Researcher: The target is PhnG, a phosphonate C-P lyase system protein from Eggerthellaceae, possibly just one domain of it: MNRKERTRILVEGSRKVLSRMACEAEQLYAVAMVREPTEELVMLKVREGAQCSLFYLGEALMTSCAVRIGGAHGYGMVLGEDRKKARDLAIVDAVYAVGGNEILLLAWEEMLEEERQRLAEAEQKRAEALLRTQVDFSTMEV

The starting design is a 73-residue minibinder: SDEEIEDYLFKLAQAFHQNLLLPKEFDKDAVKDALEEAGASPDLIDYVLDKVDDDDDDIFDDAMDAVDEYKNQ

Computed backbone of the complex, before any changes:
């Protein structure tokens, strides 16, 4: 899977999956801090493509971290105050960026694929529950 | 400088992660906006935008690579 999907799964998925991957990485690699985990208010912006207008959605508290493994940088950013998660995300990101350890990365791809399926099942269950609620409200409004 | 390049890469990463929070695609406009916010020169921005495409699933990685390539020229 690509970096976008990997990052989404790790951000939305179980803390246990992320923590395990980061712990394994720290046992195998020397991790250097580039930017320590830091909370900051970040302005959320959306550009409307048709008019090229910039819309401000507000500010969000985010925790960000950057690390380096060898010559490769990894970045981790999360909503809210969560320095450990931001750091763990950055570490995993850097391991993928440095590459080279095919056995580790294949094992991680399997873990990520399992987590993707778990997230999809949970989303399906949530959508089914919401649909039942919508049917009930529609019946009441008639 | 190395610090400037790190700031450009960090701002790209920040924009990438913000787009994961929103129902929108990380596209060339997001790349341009992030580099402008970081204070990148118009020449660097044009170089990076020539290396990426809105339909590219790897646009974030390609943008990061383009910044590094520009530095190493």

How does it sit?

Modeller: Its first helix lies across the target's strands, around Y75 and M77, and reaches the target helix bearing K4 and T7. Its second helix pairs acidic side chains with target K45 and R47, and its fourth meets target R3 and Y75. All structures and binding effects here are computed, with no experimental measurement behind them.

Researcher: Binder F16, in the first helix, rests against target K4 and T7. Does F16W favour binding or disfavour it?

Modeller: The prediction disfavours it heavily. The variant has no reliable placement on the target, so there are no contacts to explain why. The starting design remains the running best.

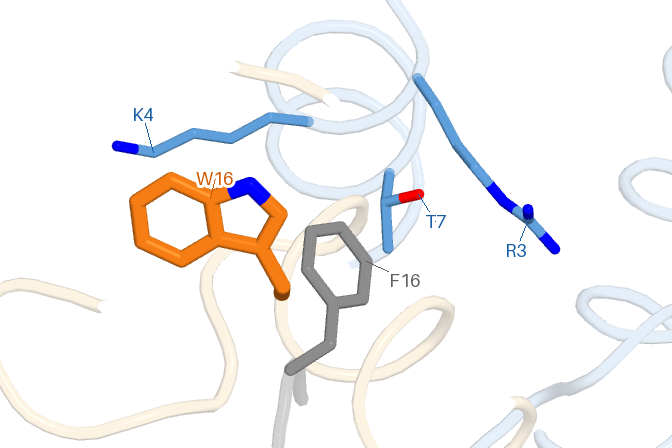
F16W laid onto the earlier pose near target R3, K4 and T7, with the old side chain gray, the new one orange and target residues blue. Only one of the repeated predictions is pictured each time, with dashes for its possible hydrogen bonds; the description keeps to bonds found in a majority of the models.

Researcher: Binder E6 hydrogen-bonds to target H73, and M64, in the fourth helix, leans on target Y75. True or false: E6Y with M64L would cost some binding.

Modeller: True, a large loss is predicted. No trustworthy pose emerges, and neither replacement can be blamed individually. Both are dropped.

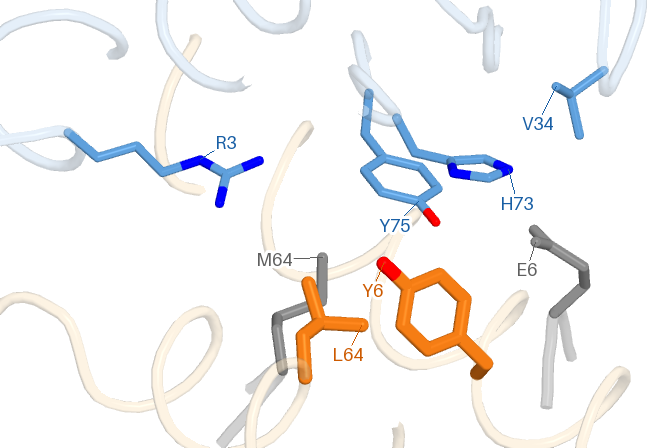
E6Y and M64L laid onto the earlier pose near target R3, V34, H73 and Y75.

Researcher: In the first helix, Q14 hydrogen-bonds to target E40 and touches M77, while L21 sits against target M62 and L79. Does Q14R with L21Q strengthen binding?

Modeller: Yes, predicted binding is much stronger, and this becomes the running best. R14 forms a salt bridge with target E40 and still touches M77. Q21 lies against target V11, V78 and L79 and hydrogen-bonds to the backbone of M77 and L79. Charge pairing and an amide that satisfies exposed strand backbone could both help, though their shares are unknown. The gain comes despite binder D29 and D33 losing target R47.

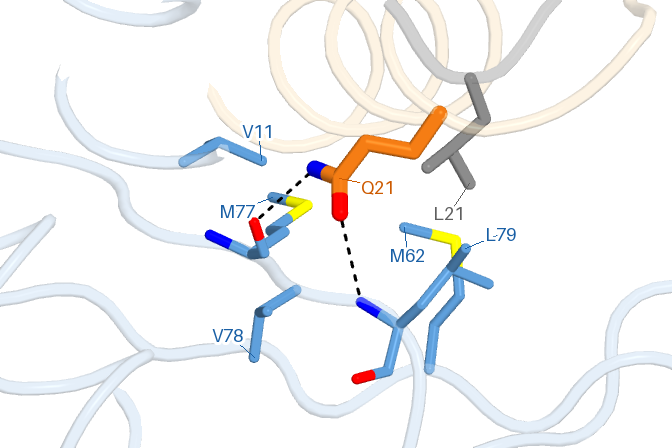
L21Q among target V11, M62, M77, V78 and L79.

Researcher: Binder E6 now touches target V34 and H73 and pairs with R35, and nearby L9 rests on target Y75. Is E6F with L9K expected to increase affinity?

Modeller: Yes, an increase is expected, and both enter the running best. F6 spreads over target V34, R35, A66, H73 and Y75, while K9 only grazes Y75. A ring covering this largely nonpolar patch plausibly outweighs the lost salt bridge, but neither replacement is isolated. The earlier tyrosine at this position came with a different partner and background, so it makes a poor comparison.

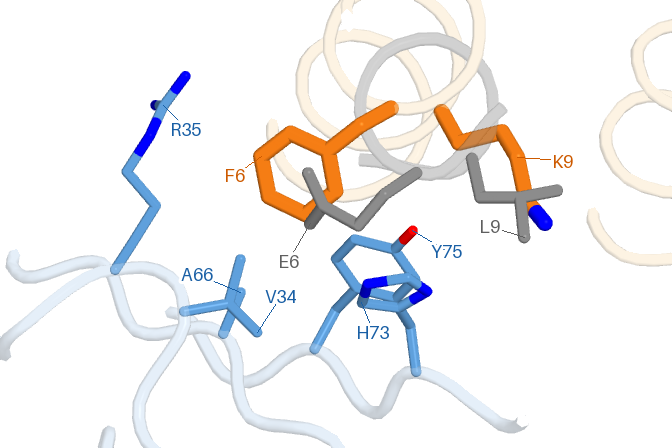
E6F and L9K beside target V34, R35, A66, H73 and Y75.

Researcher: Binder H17 touches target M77 and hydrogen-bonds to its backbone, while Q21 bonds to the backbone of M77 and L79. Does H17Y with Q21Y favour binding?

Modeller: It disfavours it in the prediction, and the running best stays. Y17 reaches more of the target, including T7, V11 and G76, and its backbone bond shifts to Y75. Y21 keeps the bond to target M77 but loses the one to L79. Binder F10, A13 and R14 also give up contacts, so the bulky rings may be nudging the helix out of its fit.

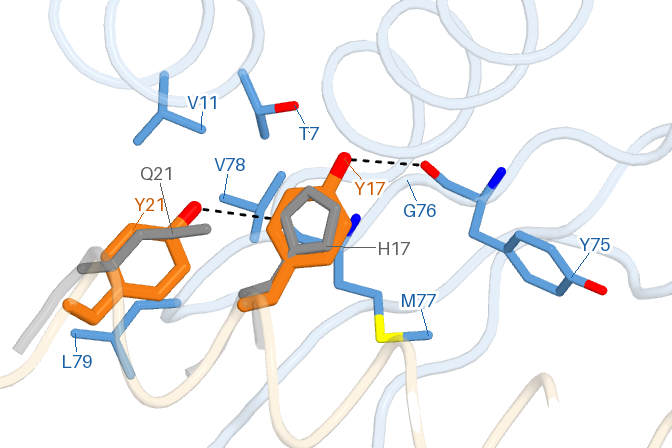
H17Y and Q21Y near target T7, V11 and the stretch from Y75 to L79.

Researcher: Binder M64 still leans on target Y75. True or false: M64L alone would cost some binding.

Modeller: True, modelled binding is weaker, so methionine stays. L64 only brushes target R3 and Y75. The shorter, branched leucine probably reaches the tyrosine less well.

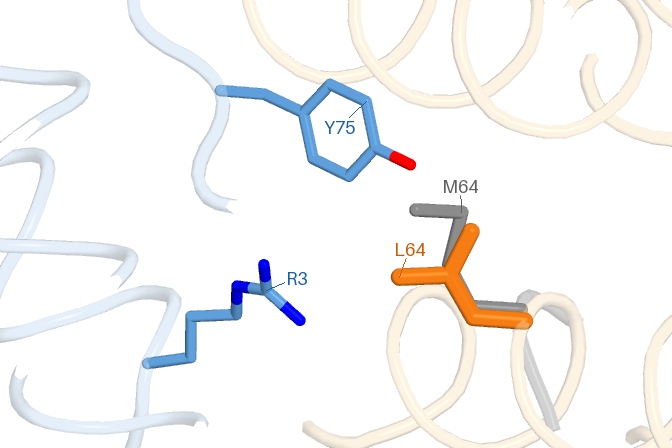
M64L beside target R3 and Y75.

Researcher: Binder F16 lies against target K4 and T7, and E25, in the loop after the first helix, skims K4. Does F16W with E25P strengthen binding?

Modeller: No, predicted binding stays about the same, and neither is kept. W16 retains target K4 and T7 and adds R3, while P25 makes no lasting contact. So tryptophan can fit here, despite its result in the starting design. Either the changed background or the proline could account for the difference.

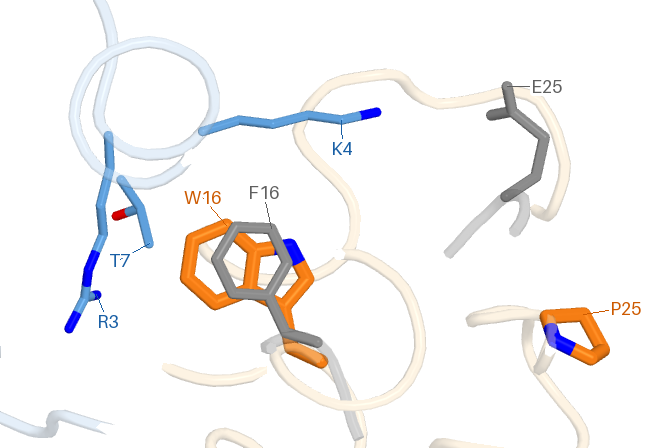
F16W, from the variant with E25P, against target R3, K4 and T7.

Researcher: In the fourth helix, F60 touches target R3 and M64 touches target Y75. Is F60L with M64L expected to increase affinity?

Modeller: No; essentially no change is expected, and the running best stands. L60 still meets target R3, and L64 again only brushes R3 and Y75. F60L may offset the cost that M64L carries alone, but the contacts don't show how.

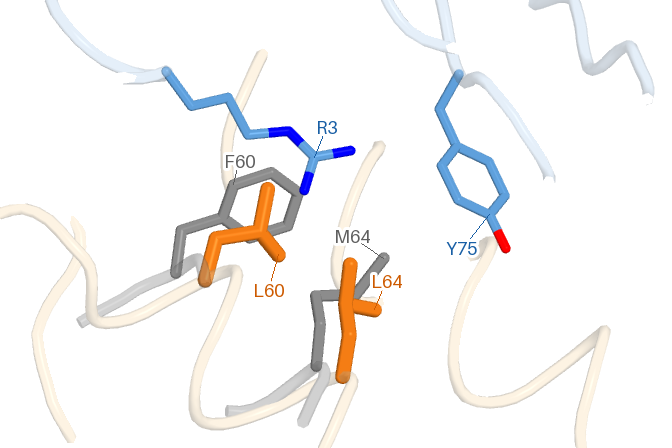
F60L and M64L near target R3 and Y75.

Researcher: Binder E25 skims target K4, and D57, in another loop, forms a salt bridge with that lysine. Does E25K with D57S favour binding or disfavour it?

Modeller: It strongly disfavours predicted binding, and both are dropped. K25 has no stable contact, and S57 is only marginally in touch with target N2 and K4. Losing the salt bridge and making the binder more positive near a lysine are likely costs, though this variant can't separate them.

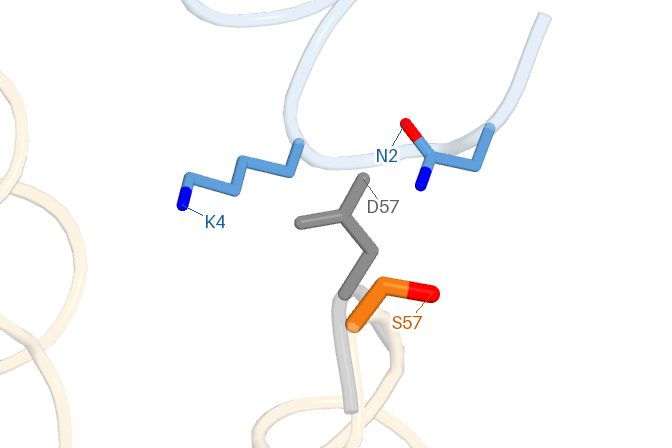
D57S near target N2 and K4.

Researcher: Binder Q18, in the first helix, rests against target M62. True or false: Q18I would cost some binding.

Modeller: True, the computed loss is large, so glutamine stays. I18 keeps target M62 and adds V42 and L44, which looks like a good hydrophobic match. The contacts don't explain the loss; perhaps a side chain branching so near the backbone sits awkwardly here.

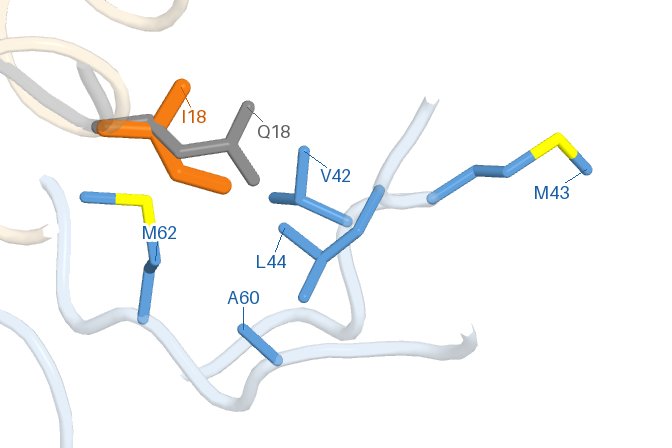
Q18I near target V42, M43, L44, A60 and M62.

Researcher: In the second helix, D33 forms a salt bridge with target R47, while loop residue E25 skims target K4. Does E25L with D33N strengthen binding?

Modeller: No, modelled binding gets much weaker, and neither is kept. N33 holds target R47 by a hydrogen bond without the charge pairing, and L25 finds no steady partner. Removing negative charge opposite basic target residues is a plausible cause.

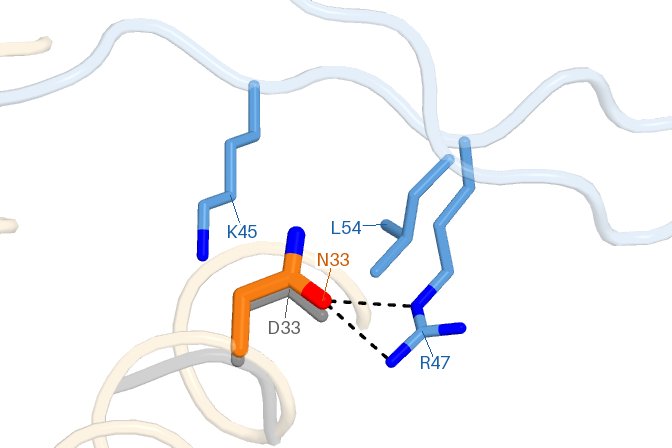
D33N near target K45, R47 and L54.

Researcher: Binder K24, in the loop after the first helix, hydrogen-bonds to the backbone of target K45, and F60 touches target R3. Is K24D with F60Q expected to increase affinity?

Modeller: No; a large decrease is expected, so the running best is unchanged. D24 loses the bond and scarcely reaches target K45 and V46, while Q60 still touches R3. Aspartate is short and cannot donate a hydrogen bond as lysine does. Position 60 may also prefer a nonpolar side chain, so either could be responsible.

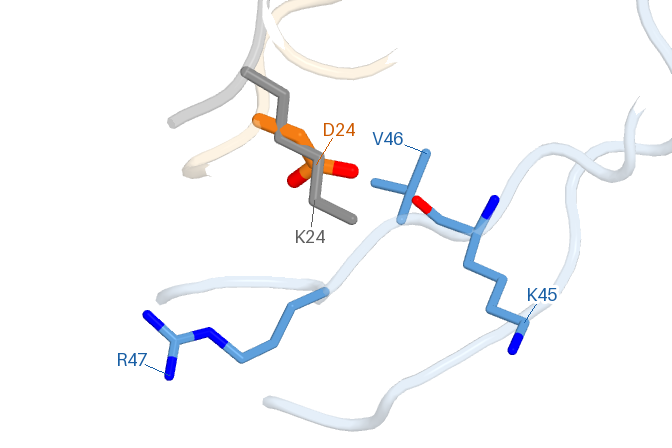
K24D near target K45, V46 and R47.

Researcher: Binder P23, just after the first helix, has no regular contact with the target. Does P23G favour binding or disfavour it?

Modeller: The prediction favours it, and G23 joins the running best. Glycine makes no steady contact either, but neighbouring binder L22 now rests on target L79. A more flexible loop may let the helix end settle. That contact also appears in several much weaker variants, so it is not a full explanation.

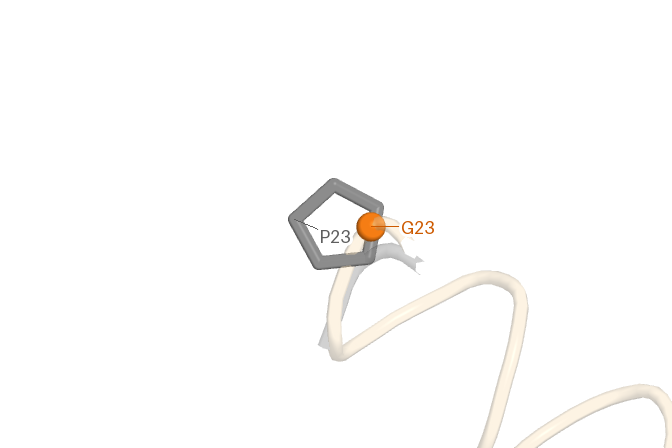
P23G, with no target residue close enough to be drawn.

Researcher: Binder D7, in the first helix, pairs with target R35 in the starting design but has no steady partner now. True or false: D7E would cost some binding.

Modeller: False; predicted binding is retained at about the same level, and D7 stays. The longer E7 forms a salt bridge with target R35. Such a pair may gain little if water already satisfies both charges.

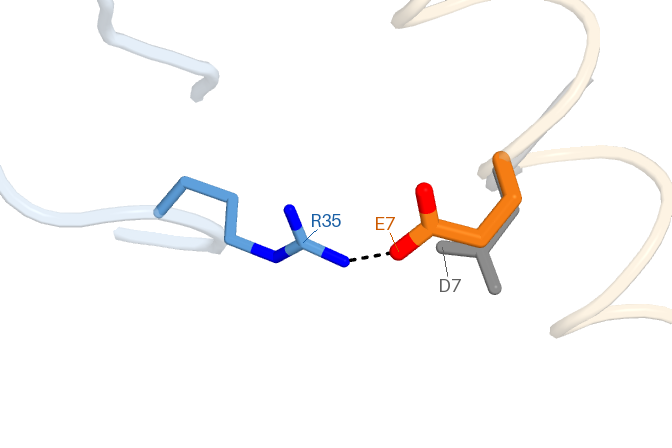
D7E beside target R35.

Researcher: Binder H17 touches target M77 and bonds to its backbone. Does H17S strengthen binding?

Modeller: No, computed binding stays about the same, and histidine is kept. S17 preserves both interactions with target M77. That suggests the hydrogen bond matters more here than the ring.

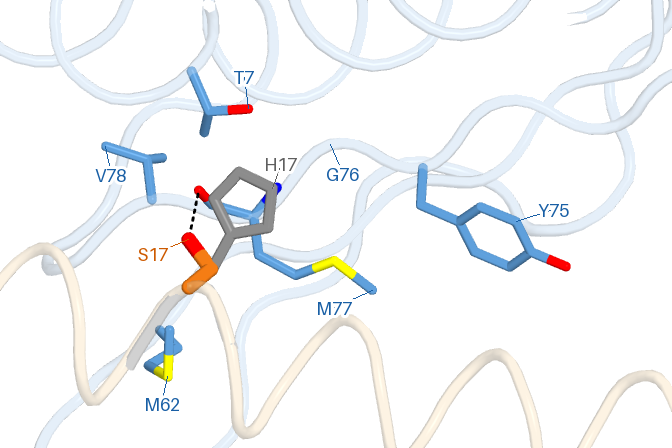
H17S near target T7, M62 and the stretch from Y75 to V78.

Researcher: Binder E25 still only skims target K4. Is E25Q expected to increase affinity?

Modeller: No; no real change is expected, and E25 stays. Q25 has no persistent contact. This charge seems dispensable, which points toward D57S and D33N in the earlier losses, although lysine or leucine at position 25 could have costs of their own.

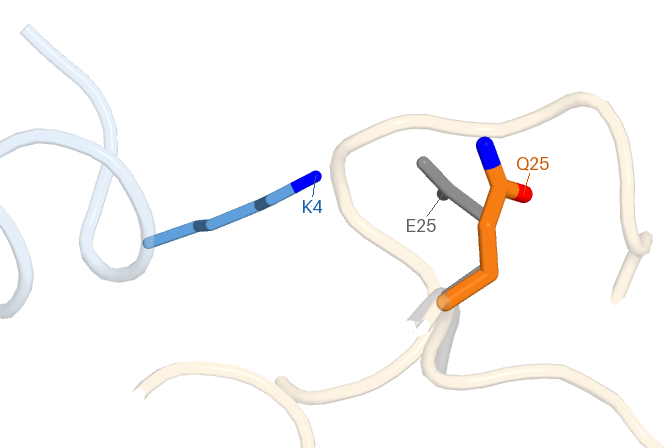
E25Q near target K4.

Researcher: Binder F10 covers target R35, S64, A66, Y75 and M77. R14 pairs with target E40 and touches V42 and M77. Does F10T with R14W favour binding or disfavour it?

Modeller: It sharply disfavours predicted binding, and both are dropped. T10 hardly reaches target Y75. W14 lies against target S64, C65, Y75 and M77, partly taking over the phenylalanine's site, but the E40 salt bridge is gone. Binder H17 also loses its backbone bond. The tryptophan apparently cannot make up for these combined losses.

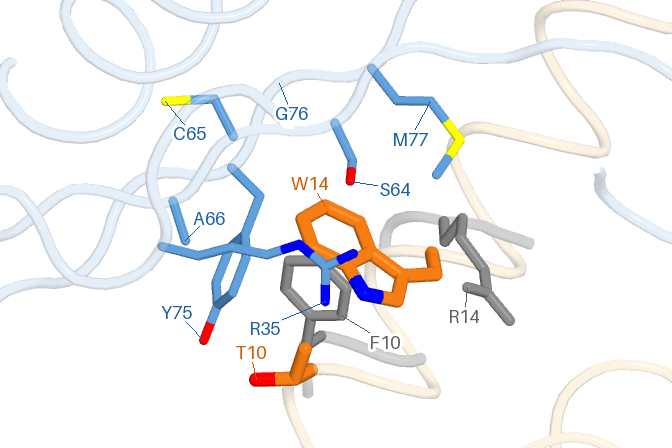
F10T and R14W near target R35, S64, C65, A66, Y75, G76 and M77.

Researcher: Which design is best overall?

Modeller: The one carrying E6F, L9K, Q14R, L21Q and P23G, with a confidently modelled interface and far better predicted binding than the start: SDEEIFDYKFKLARAFHQNLQLGKEFDKDAVKDALEEAGASPDLIDYVLDKVDDDDDDIFDDAMDAVDEYKNQ

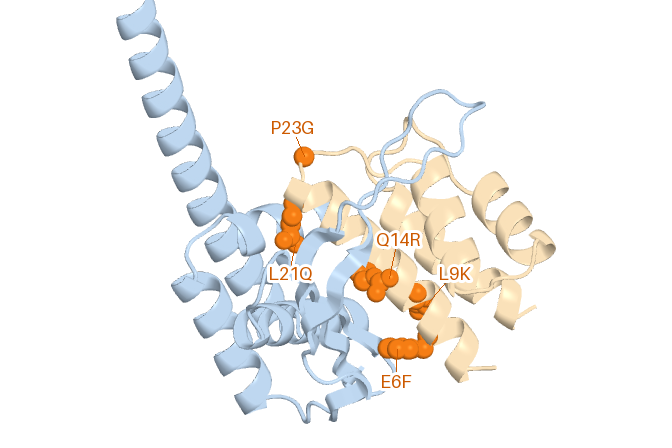
The final complex, with the target pale blue, the binder pale orange and side chains that differ from the start as orange spheres.

Researcher: What does this target want from a binder?

Modeller: The predictions favour a helix with phenylalanines at binder positions 6 and 10 covering the strand surface around target A66 and Y75, and arginine at 14 facing target E40. Polar side chains at binder 17 and 21 bond to the target backbone at M77 and L79, with histidine or serine serving at 17 and glutamine at 21.

Around that core, they favour aspartates at binder 33 and 57, facing target R47 and K4, along with glutamine at 18, flexible glycine at 23, lysine at 24, a nonpolar residue at 60 and methionine at 64. Much of this rests on paired replacements, so individual contributions are uncertain.

They argue against tyrosines at 17 and 21 together, isoleucine at 18, trading away F10 and R14, and neutralising the acids that form those salt bridges. Extra contacts alone are no reliable guide to better predicted binding.